Interviewer: How does an antibody grip a mostly helical surface where greasy side chains sit among glutamates and arginines? The target is a bacterial gene transfer agent family protein.

Target sequence: MANKAKGIVKLNGDYSLRYTTNALVELEDAIGLTLPEILVRFERGGLGFKAIRTIVWAGLLHQFDNGDGTYDITQKEVGDLIDELGFEAVIEKAATALESAFPQSENKPNRETRRQGIEKN

Starting Fv, with VH and VL each numbered sequentially: VH: EVQLVESGGGVVQPGGSLRLSCVASGFTSRLYEMNWVRQAPGKGLEWVAFVLMLFGPKYYAESVRGRFTISRDDSKNTVFLQMDSLRPEDTAIYYCAKLAKMAFLRSSKRYDYHWGQGTLVTVSS VL: QSALTQPASVSGSPGQSITISCTGTTSDIGGFLYVSWYQQHPGKAPKAIIFDFSKRPSGISNRFSGSKFGNTASLTISGLQAEDEADYYCAADINPDTVLFGGGTKVTVL

Structure prediction before any mutation:
Amino acid sequence: MANKAKGIVKLNGDYSLRYTTNALVELEDAIGLTLPEILVRFERGGLGFKAIRTIVWAGLLHQFDNGDGTYDITQKEVGDLIDELGFEAVIEKAATALESAFPQSENKPNRETRRQGIEKN
Amino acid sequence: EVQLVESGGGVVQPGGSLRLSCVASGFTSRLYEMNWVRQAPGKGLEWVAFVLMLFGPKYYAESVRGRFTISRDDSKNTVFLQMDSLRPEDTAIYYCAKLAKMAFLRSSKRYDYHWGQGTLVTVSS
Amino acid sequence: QSALTQPASVSGSPGQSITISCTGTTSDIGGFLYVSWYQQHPGKAPKAIIFDFSKRPSGISNRFSGSKFGNTASLTISGLQAEDEADYYCAADINPDTVLFGGGTKVTVL
């Protein structure tokens, strides 16, 4: 039913990453760049540790949502988690989770199924 | 193994249009940008445009802004370059390229680099 | 006109080392976000030989090395060989929405 192509990527038994729309908004706000700008820098190595930690932090927000627009996890706690789990391993999983947040369009030119689902016609 | 194959080059008169395609295969990730880079005969490389493959934001060199449109088929690993209002100075080999990858994921295949073989565009009267 | 300045040509004898510079313009003084180097033999597509200033892709000889000092990235080819005769381009980001190439350097092996 819901378009749930967005994936959850486990970091360990207790933590997982998921980039919801709200997570991406928080990410943009916290870094002060648009998502395209963040992604270009992420790909090209133009991000510092603060921004990289913020990417991971945003991915954790789905587990720490208080329901009132605040979140029960701090940047410092995220830094400690990265140290525990390993920088490259965490960032690779964040990259995978980001990919899962933007599902590729259905490659189904079978017009019957696609027309029935999309147009409702 | 990633492979990039350009097509759609040809001969066209000034003011004409062409549509280039870049078909990609062997990708393991969509977290990258795909570029068009051109090289006029006897000249150096000139970046033309890129698109972020994850969800489609587009960027252009000033020399082509307003005349060229980069796009992707989000159901296929295909990138296009629509070239309108072509000029003789647009004559070049056009490459699609996944440019060299970033530092801190250098062991990951998601940040591999590749160039296609190029497709020739000739704009002449 | 390129925003990245490279010498037009550099030459050396077999076995020597040569260095190619890549320097940003005044508006970009303060740093590149990312620098890569490409080798292009006549009639061939370019090939990446250095990324992220100094890192080599798999399969690239350790005779190729890259470095950064101030506003200049450098490519060094040690133990120069005949097959190194090619054009070399640096590429850099100066902001997240553009890519710039240097004008290219023709390397001649004497």

Designer: It has to cover the nonpolar patches while giving nearby charges polar partners. All structures and binding effects here come from computer prediction, with no laboratory measurement. Each variant is compared with the reference, the best design so far.

Interviewer: Take VH CDR-H3, with F to Y at position 104 and S to N at position 107.

Designer: Predicted binding is far weaker. In the reference, VH F104 nestles among target F42, I52, F87 and I91, while VH S107 hydrogen-bonds to target E88. A hydroxyl may be awkward in that greasy patch, but the variant has no reliable pose to show it.

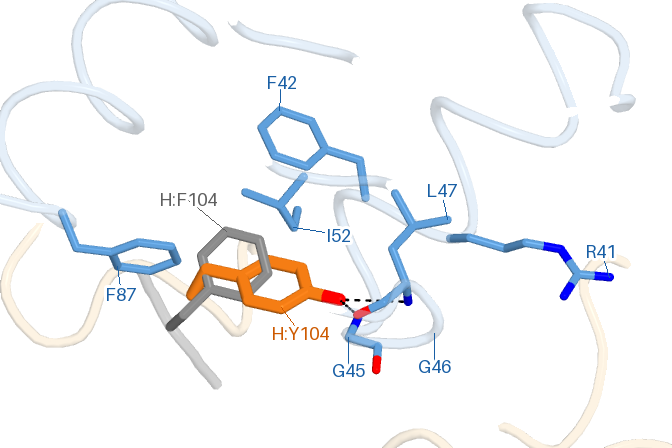
VH F to Y at position 104 near target F42, I52 and F87, with the old side chain gray, the new one orange and target residues blue. Here and below, any dashes link polar atoms that lie close in one sampled model; the text follows the consensus of the predictions, so the two can differ.

Interviewer: And VH F to Y at position 104 with VL D to I at position 93?

Designer: That ranks worse. The pose shifts, and the tyrosine leaves target F87 and I91, hydrogen-bonding to the backbone of G46 and L47. In CDR-L3, isoleucine still touches target R44 but cannot keep aspartate's salt bridge. Either change could be costly.

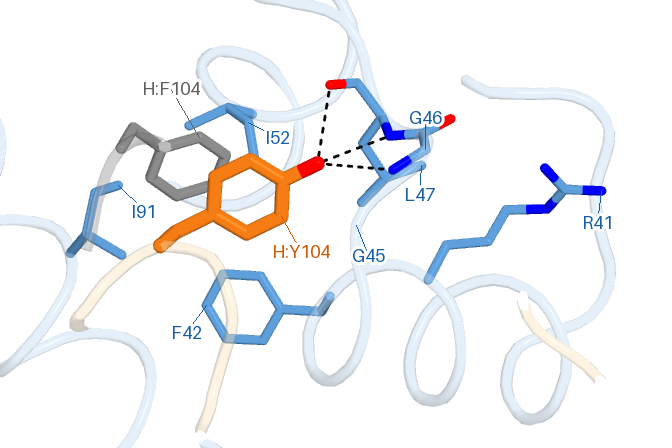
VH F to Y at position 104, with target F42, G46, L47 and I91.

Interviewer: What about VH F to W at position 50 and M to Q at position 102?

Designer: The pair is predicted to impair binding greatly, leaving no trustworthy pose. VH F50 normally rests on target V40, and VH M102 lies against F42, E43 and G45. Tryptophan may be too bulky, or glutamine too polar.

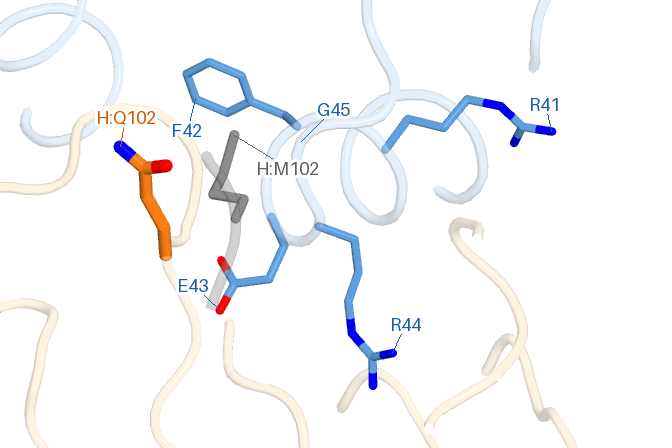
VH M to Q at position 102 beside target F42, E43 and G45.

Interviewer: In VH CDR-H1, S to G at position 29 and Y to W at position 32?

Designer: It ranks much worse, and its placement is uncertain. Glycine removes the hydroxyl of a serine that hydrogen-bonds to target E99. VH Y32 only grazes target E43, so a larger ring might instead disturb the loop itself.

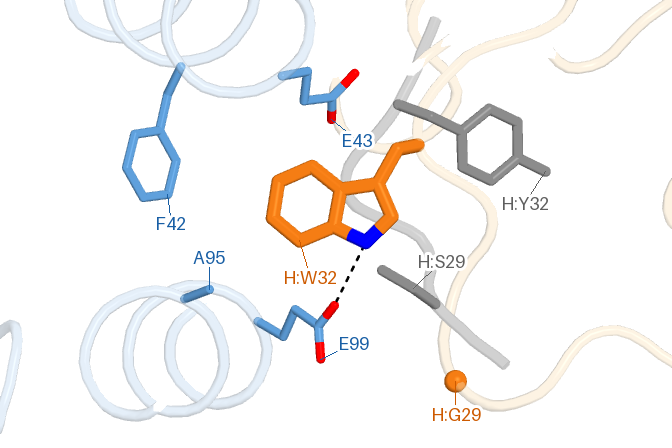
VH S to G at position 29 and Y to W at position 32, near target E43 and E99.

Interviewer: Suppose VH has L to I at position 54, and VL has P to G at position 96.

Designer: Predicted binding drops sharply, without a dependable pose. VH L54, in CDR-H2, leans on target E99 and F102, and VL P96 on E37 and V40. Isoleucine branches closer to the backbone and glycine loosens a loop, so either might spoil the fit.

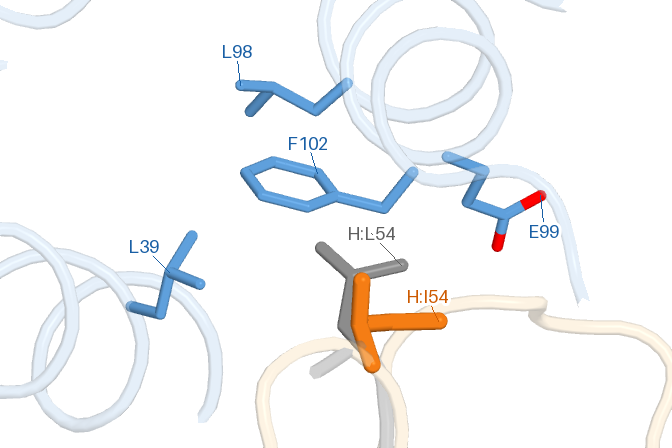
VH L to I at position 54 near target E99 and F102, with the variant laid onto the earlier pose.

Interviewer: How about VH S to Y at position 108 and VL Y to M at position 34?

Designer: This ranks far worse, with no clear docking arrangement. The small VH serine hydrogen-bonds to target E92, where a ring may not fit. The VL tyrosine, in CDR-L1, offers target R44 an aromatic surface that methionine lacks.

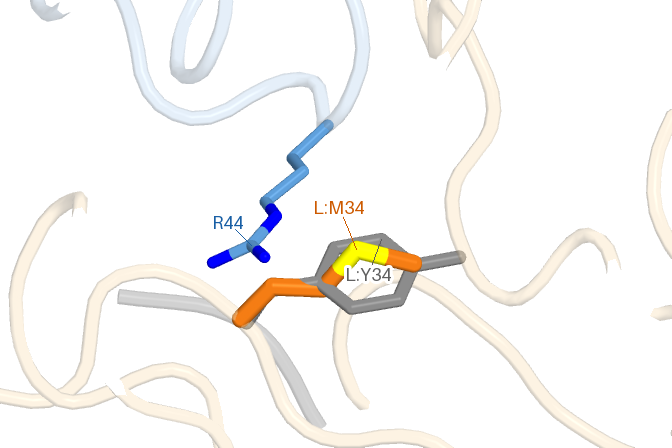
VL Y to M at position 34 beside target R44.

Interviewer: In VH CDR-H1, E to T at position 33 and M to L at position 34?

Designer: These are predicted to improve binding. VH E33 forms a salt bridge with target R44, but also sits close to the like charge of E43. Neutral threonine hydrogen-bonds to both and keeps the backbone bond to E43. Relief of repulsion is a plausible reason, though the swap at VH 34, which has no steady target contact, may contribute. Both enter the reference.

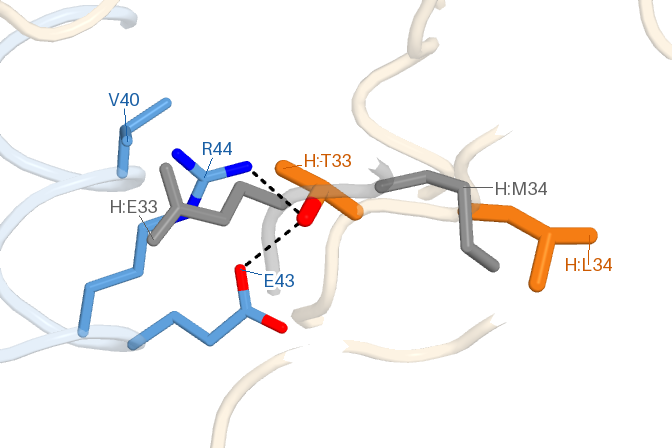
VH E to T at position 33 and M to L at position 34, with target V40, E43 and R44.

Interviewer: From there, VH K to H at position 98 and VL P to R at position 96?

Designer: Predicted binding is much weaker. Lysine's salt bridge to target E43 gives way to a histidine hydrogen bond, and the new VL arginine lands beside target R41, positive against positive. The pose moves, and VH T33 loses its bonds to R44 and its backbone bond to E43. Both charge changes look unfavorable.

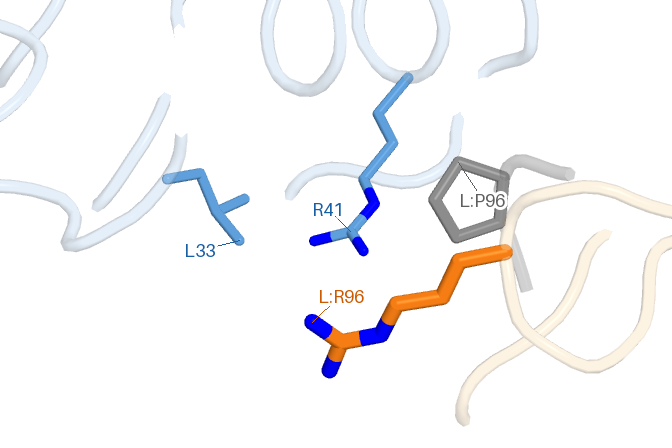
VL P to R at position 96 near target L33 and R41, with the old binder laid onto the new pose.

Interviewer: And VH L to S at position 54 with VL P to L at position 96?

Designer: The variant ranks far worse and has no credible pose. Serine offers little nonpolar surface to target F102, while leucine lacks the ring of the proline that meets target E37. Every replacement tried at VL 96 accompanies a large drop, suggesting that proline shapes the loop, though none is tested alone.

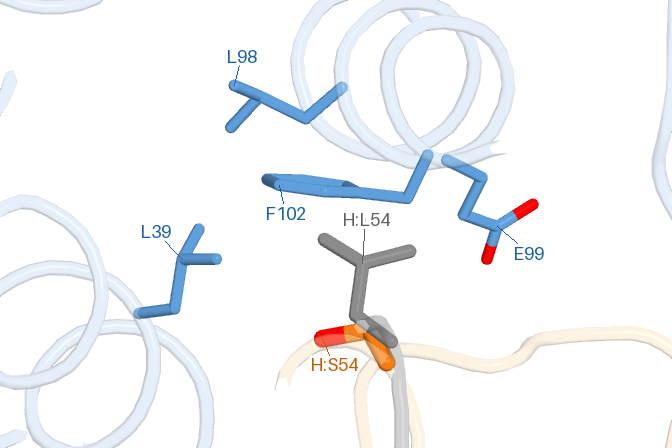
VH L to S at position 54 near target L39, E99 and F102.

Interviewer: What of VH Y to S at position 111 and VL T to S at position 98?

Designer: Predicted binding is stronger, and both swaps join the reference. The CDR-H3 tyrosine only brushes target A95, and its replacement has no steady contact. In CDR-L3, either residue just skims target R44. VH R110 gains a hydrogen bond to the backbone of target E92, perhaps because a smaller neighbor lets it settle. The swapped residues' own contacts don't explain the gain.

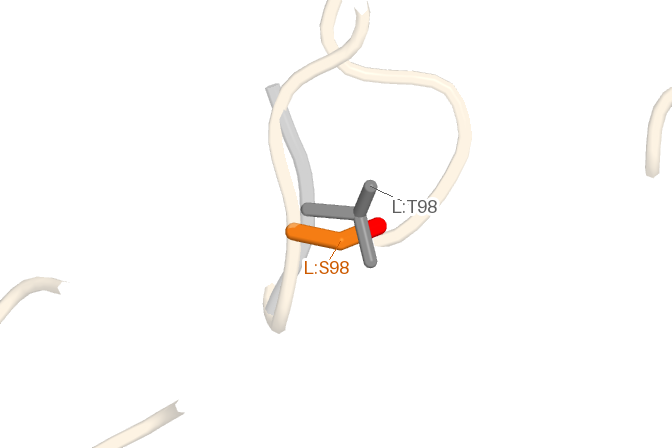
VL T to S at position 98, with no target residue close enough to be drawn.

Interviewer: Consider VH K to V at position 101 and VL D to I at position 93.

Designer: It ranks worse. Either residue at VH 101 scarcely reaches target E43, but VL isoleucine again forfeits the salt bridge to R44. VH M102 also loses its backbone bond to target E43. The missing charge pair is a likely cost shared by both variants with this isoleucine.

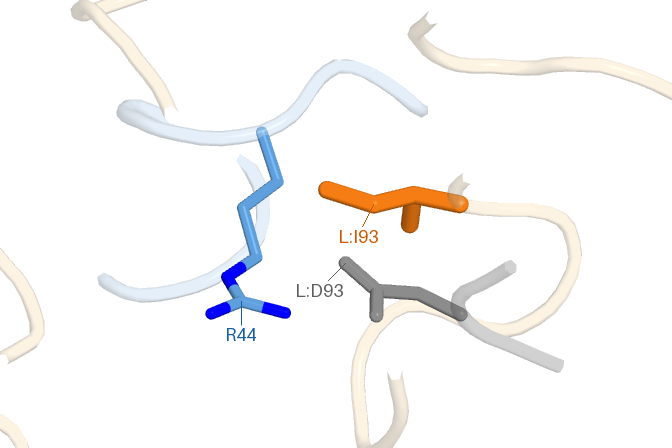
VL D to I at position 93 beside target R44.

Interviewer: In VH, F to V at position 55 with F to Y at position 104?

Designer: Together they are predicted to impair binding. In CDR-H2, valine keeps target L39 and F102 but no longer reaches L35 and P36. The tyrosine again bonds to the target's G46 and L47 backbone and leaves F87. Its hydroxyl may draw the ring away from the greasy patch, although that swap is never isolated.

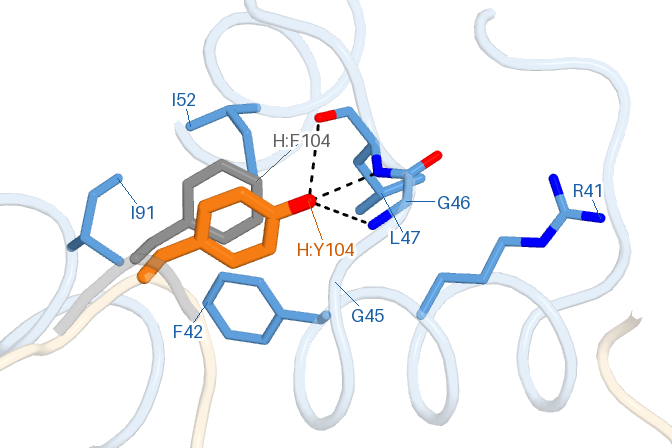
VH F to Y at position 104, with target F42, G46, L47 and I52.

Interviewer: What happens with VH G to N at position 56 and VL Y to T at position 34?

Designer: Predicted binding is weaker. VH 56 has no steady target contact either way. VL threonine only grazes target R44, where tyrosine lies against it, and VH S107 loses its bond to target E88. As with methionine, losing the ring may matter, but so may losing glycine's flexibility.

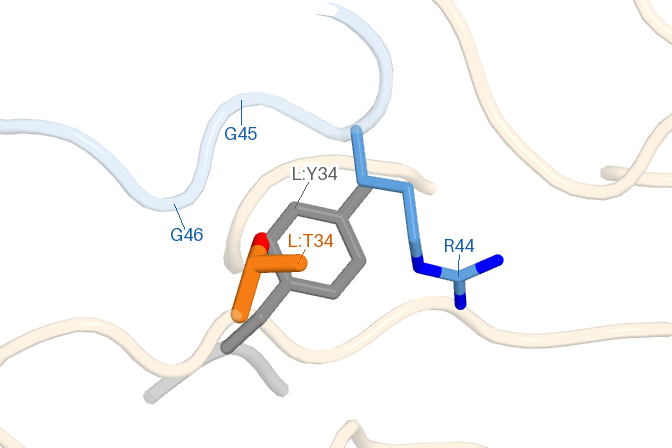
VL Y to T at position 34 near target R44, G45 and G46.

Interviewer: And VH Y to I at position 59 with K to Y at position 101?

Designer: That ranks much worse. VH 59 loses a faint touch on target P36. The new tyrosine presses against target E43 and R44 and hydrogen-bonds to R44, yet VH K98 loses its salt bridge to E43 and VH R30 a backbone bond to E99. The added contacts may displace more valuable ones.

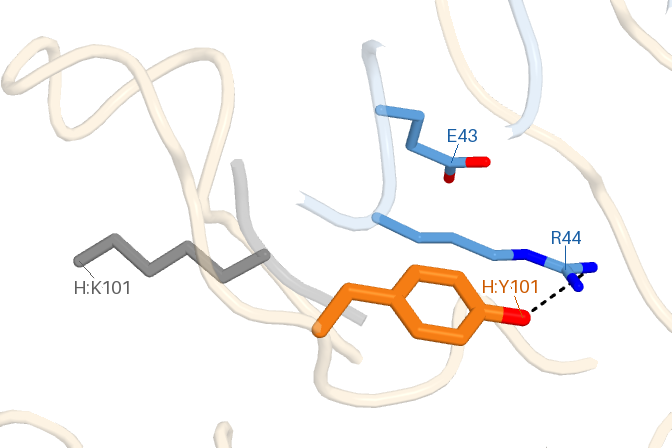
VH K to Y at position 101 near target E43 and R44, with the old binder laid onto the new pose.

Interviewer: Which design comes out best overall?

Designer: The one combining VH T33, L34 and S111 with VL S98. It ranks far better than the start, with moderate confidence in the predicted interface.

Its sequence: VH: EVQLVESGGGVVQPGGSLRLSCVASGFTSRLYTLNWVRQAPGKGLEWVAFVLMLFGPKYYAESVRGRFTISRDDSKNTVFLQMDSLRPEDTAIYYCAKLAKMAFLRSSKRSDYHWGQGTLVTVSS VL: QSALTQPASVSGSPGQSITISCTGTTSDIGGFLYVSWYQQHPGKAPKAIIFDFSKRPSGISNRFSGSKFGNTASLTISGLQAEDEADYYCAADINPDSVLFGGGTKVTVL

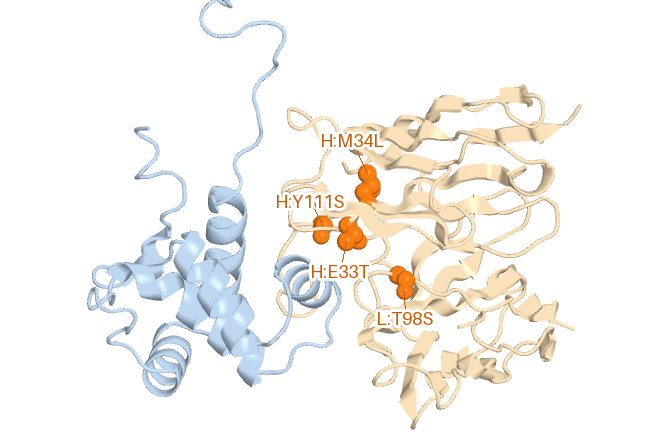
The whole final complex, with the target pale blue, the binder pale orange and side chains that differ from the start as orange spheres.

Interviewer: So what does this target want from a binder?

Designer: The predictions favor nonpolar side chains on its greasy patches: VH F104 against target L47, I52 and F87, VH L54 and F55 around F102, VH M102 on F42, and VH F50 and VL P96 at V40.

They also favor matched polar partners. Target E43 takes neutral VH T33 and positive VH K98, while R44 takes acidic VL D93 and aromatic VL Y34. Along the target's acidic helix, VH S107, S108, R110 and S29 answer E88, E92 and E99.

They disfavor like charges near target E43 or R41, a hydroxyl on the VH 104 ring, shrinking the nonpolar contacts, and trading salt bridges for bulk. Since every variant pairs swaps, each single-position preference remains an inference.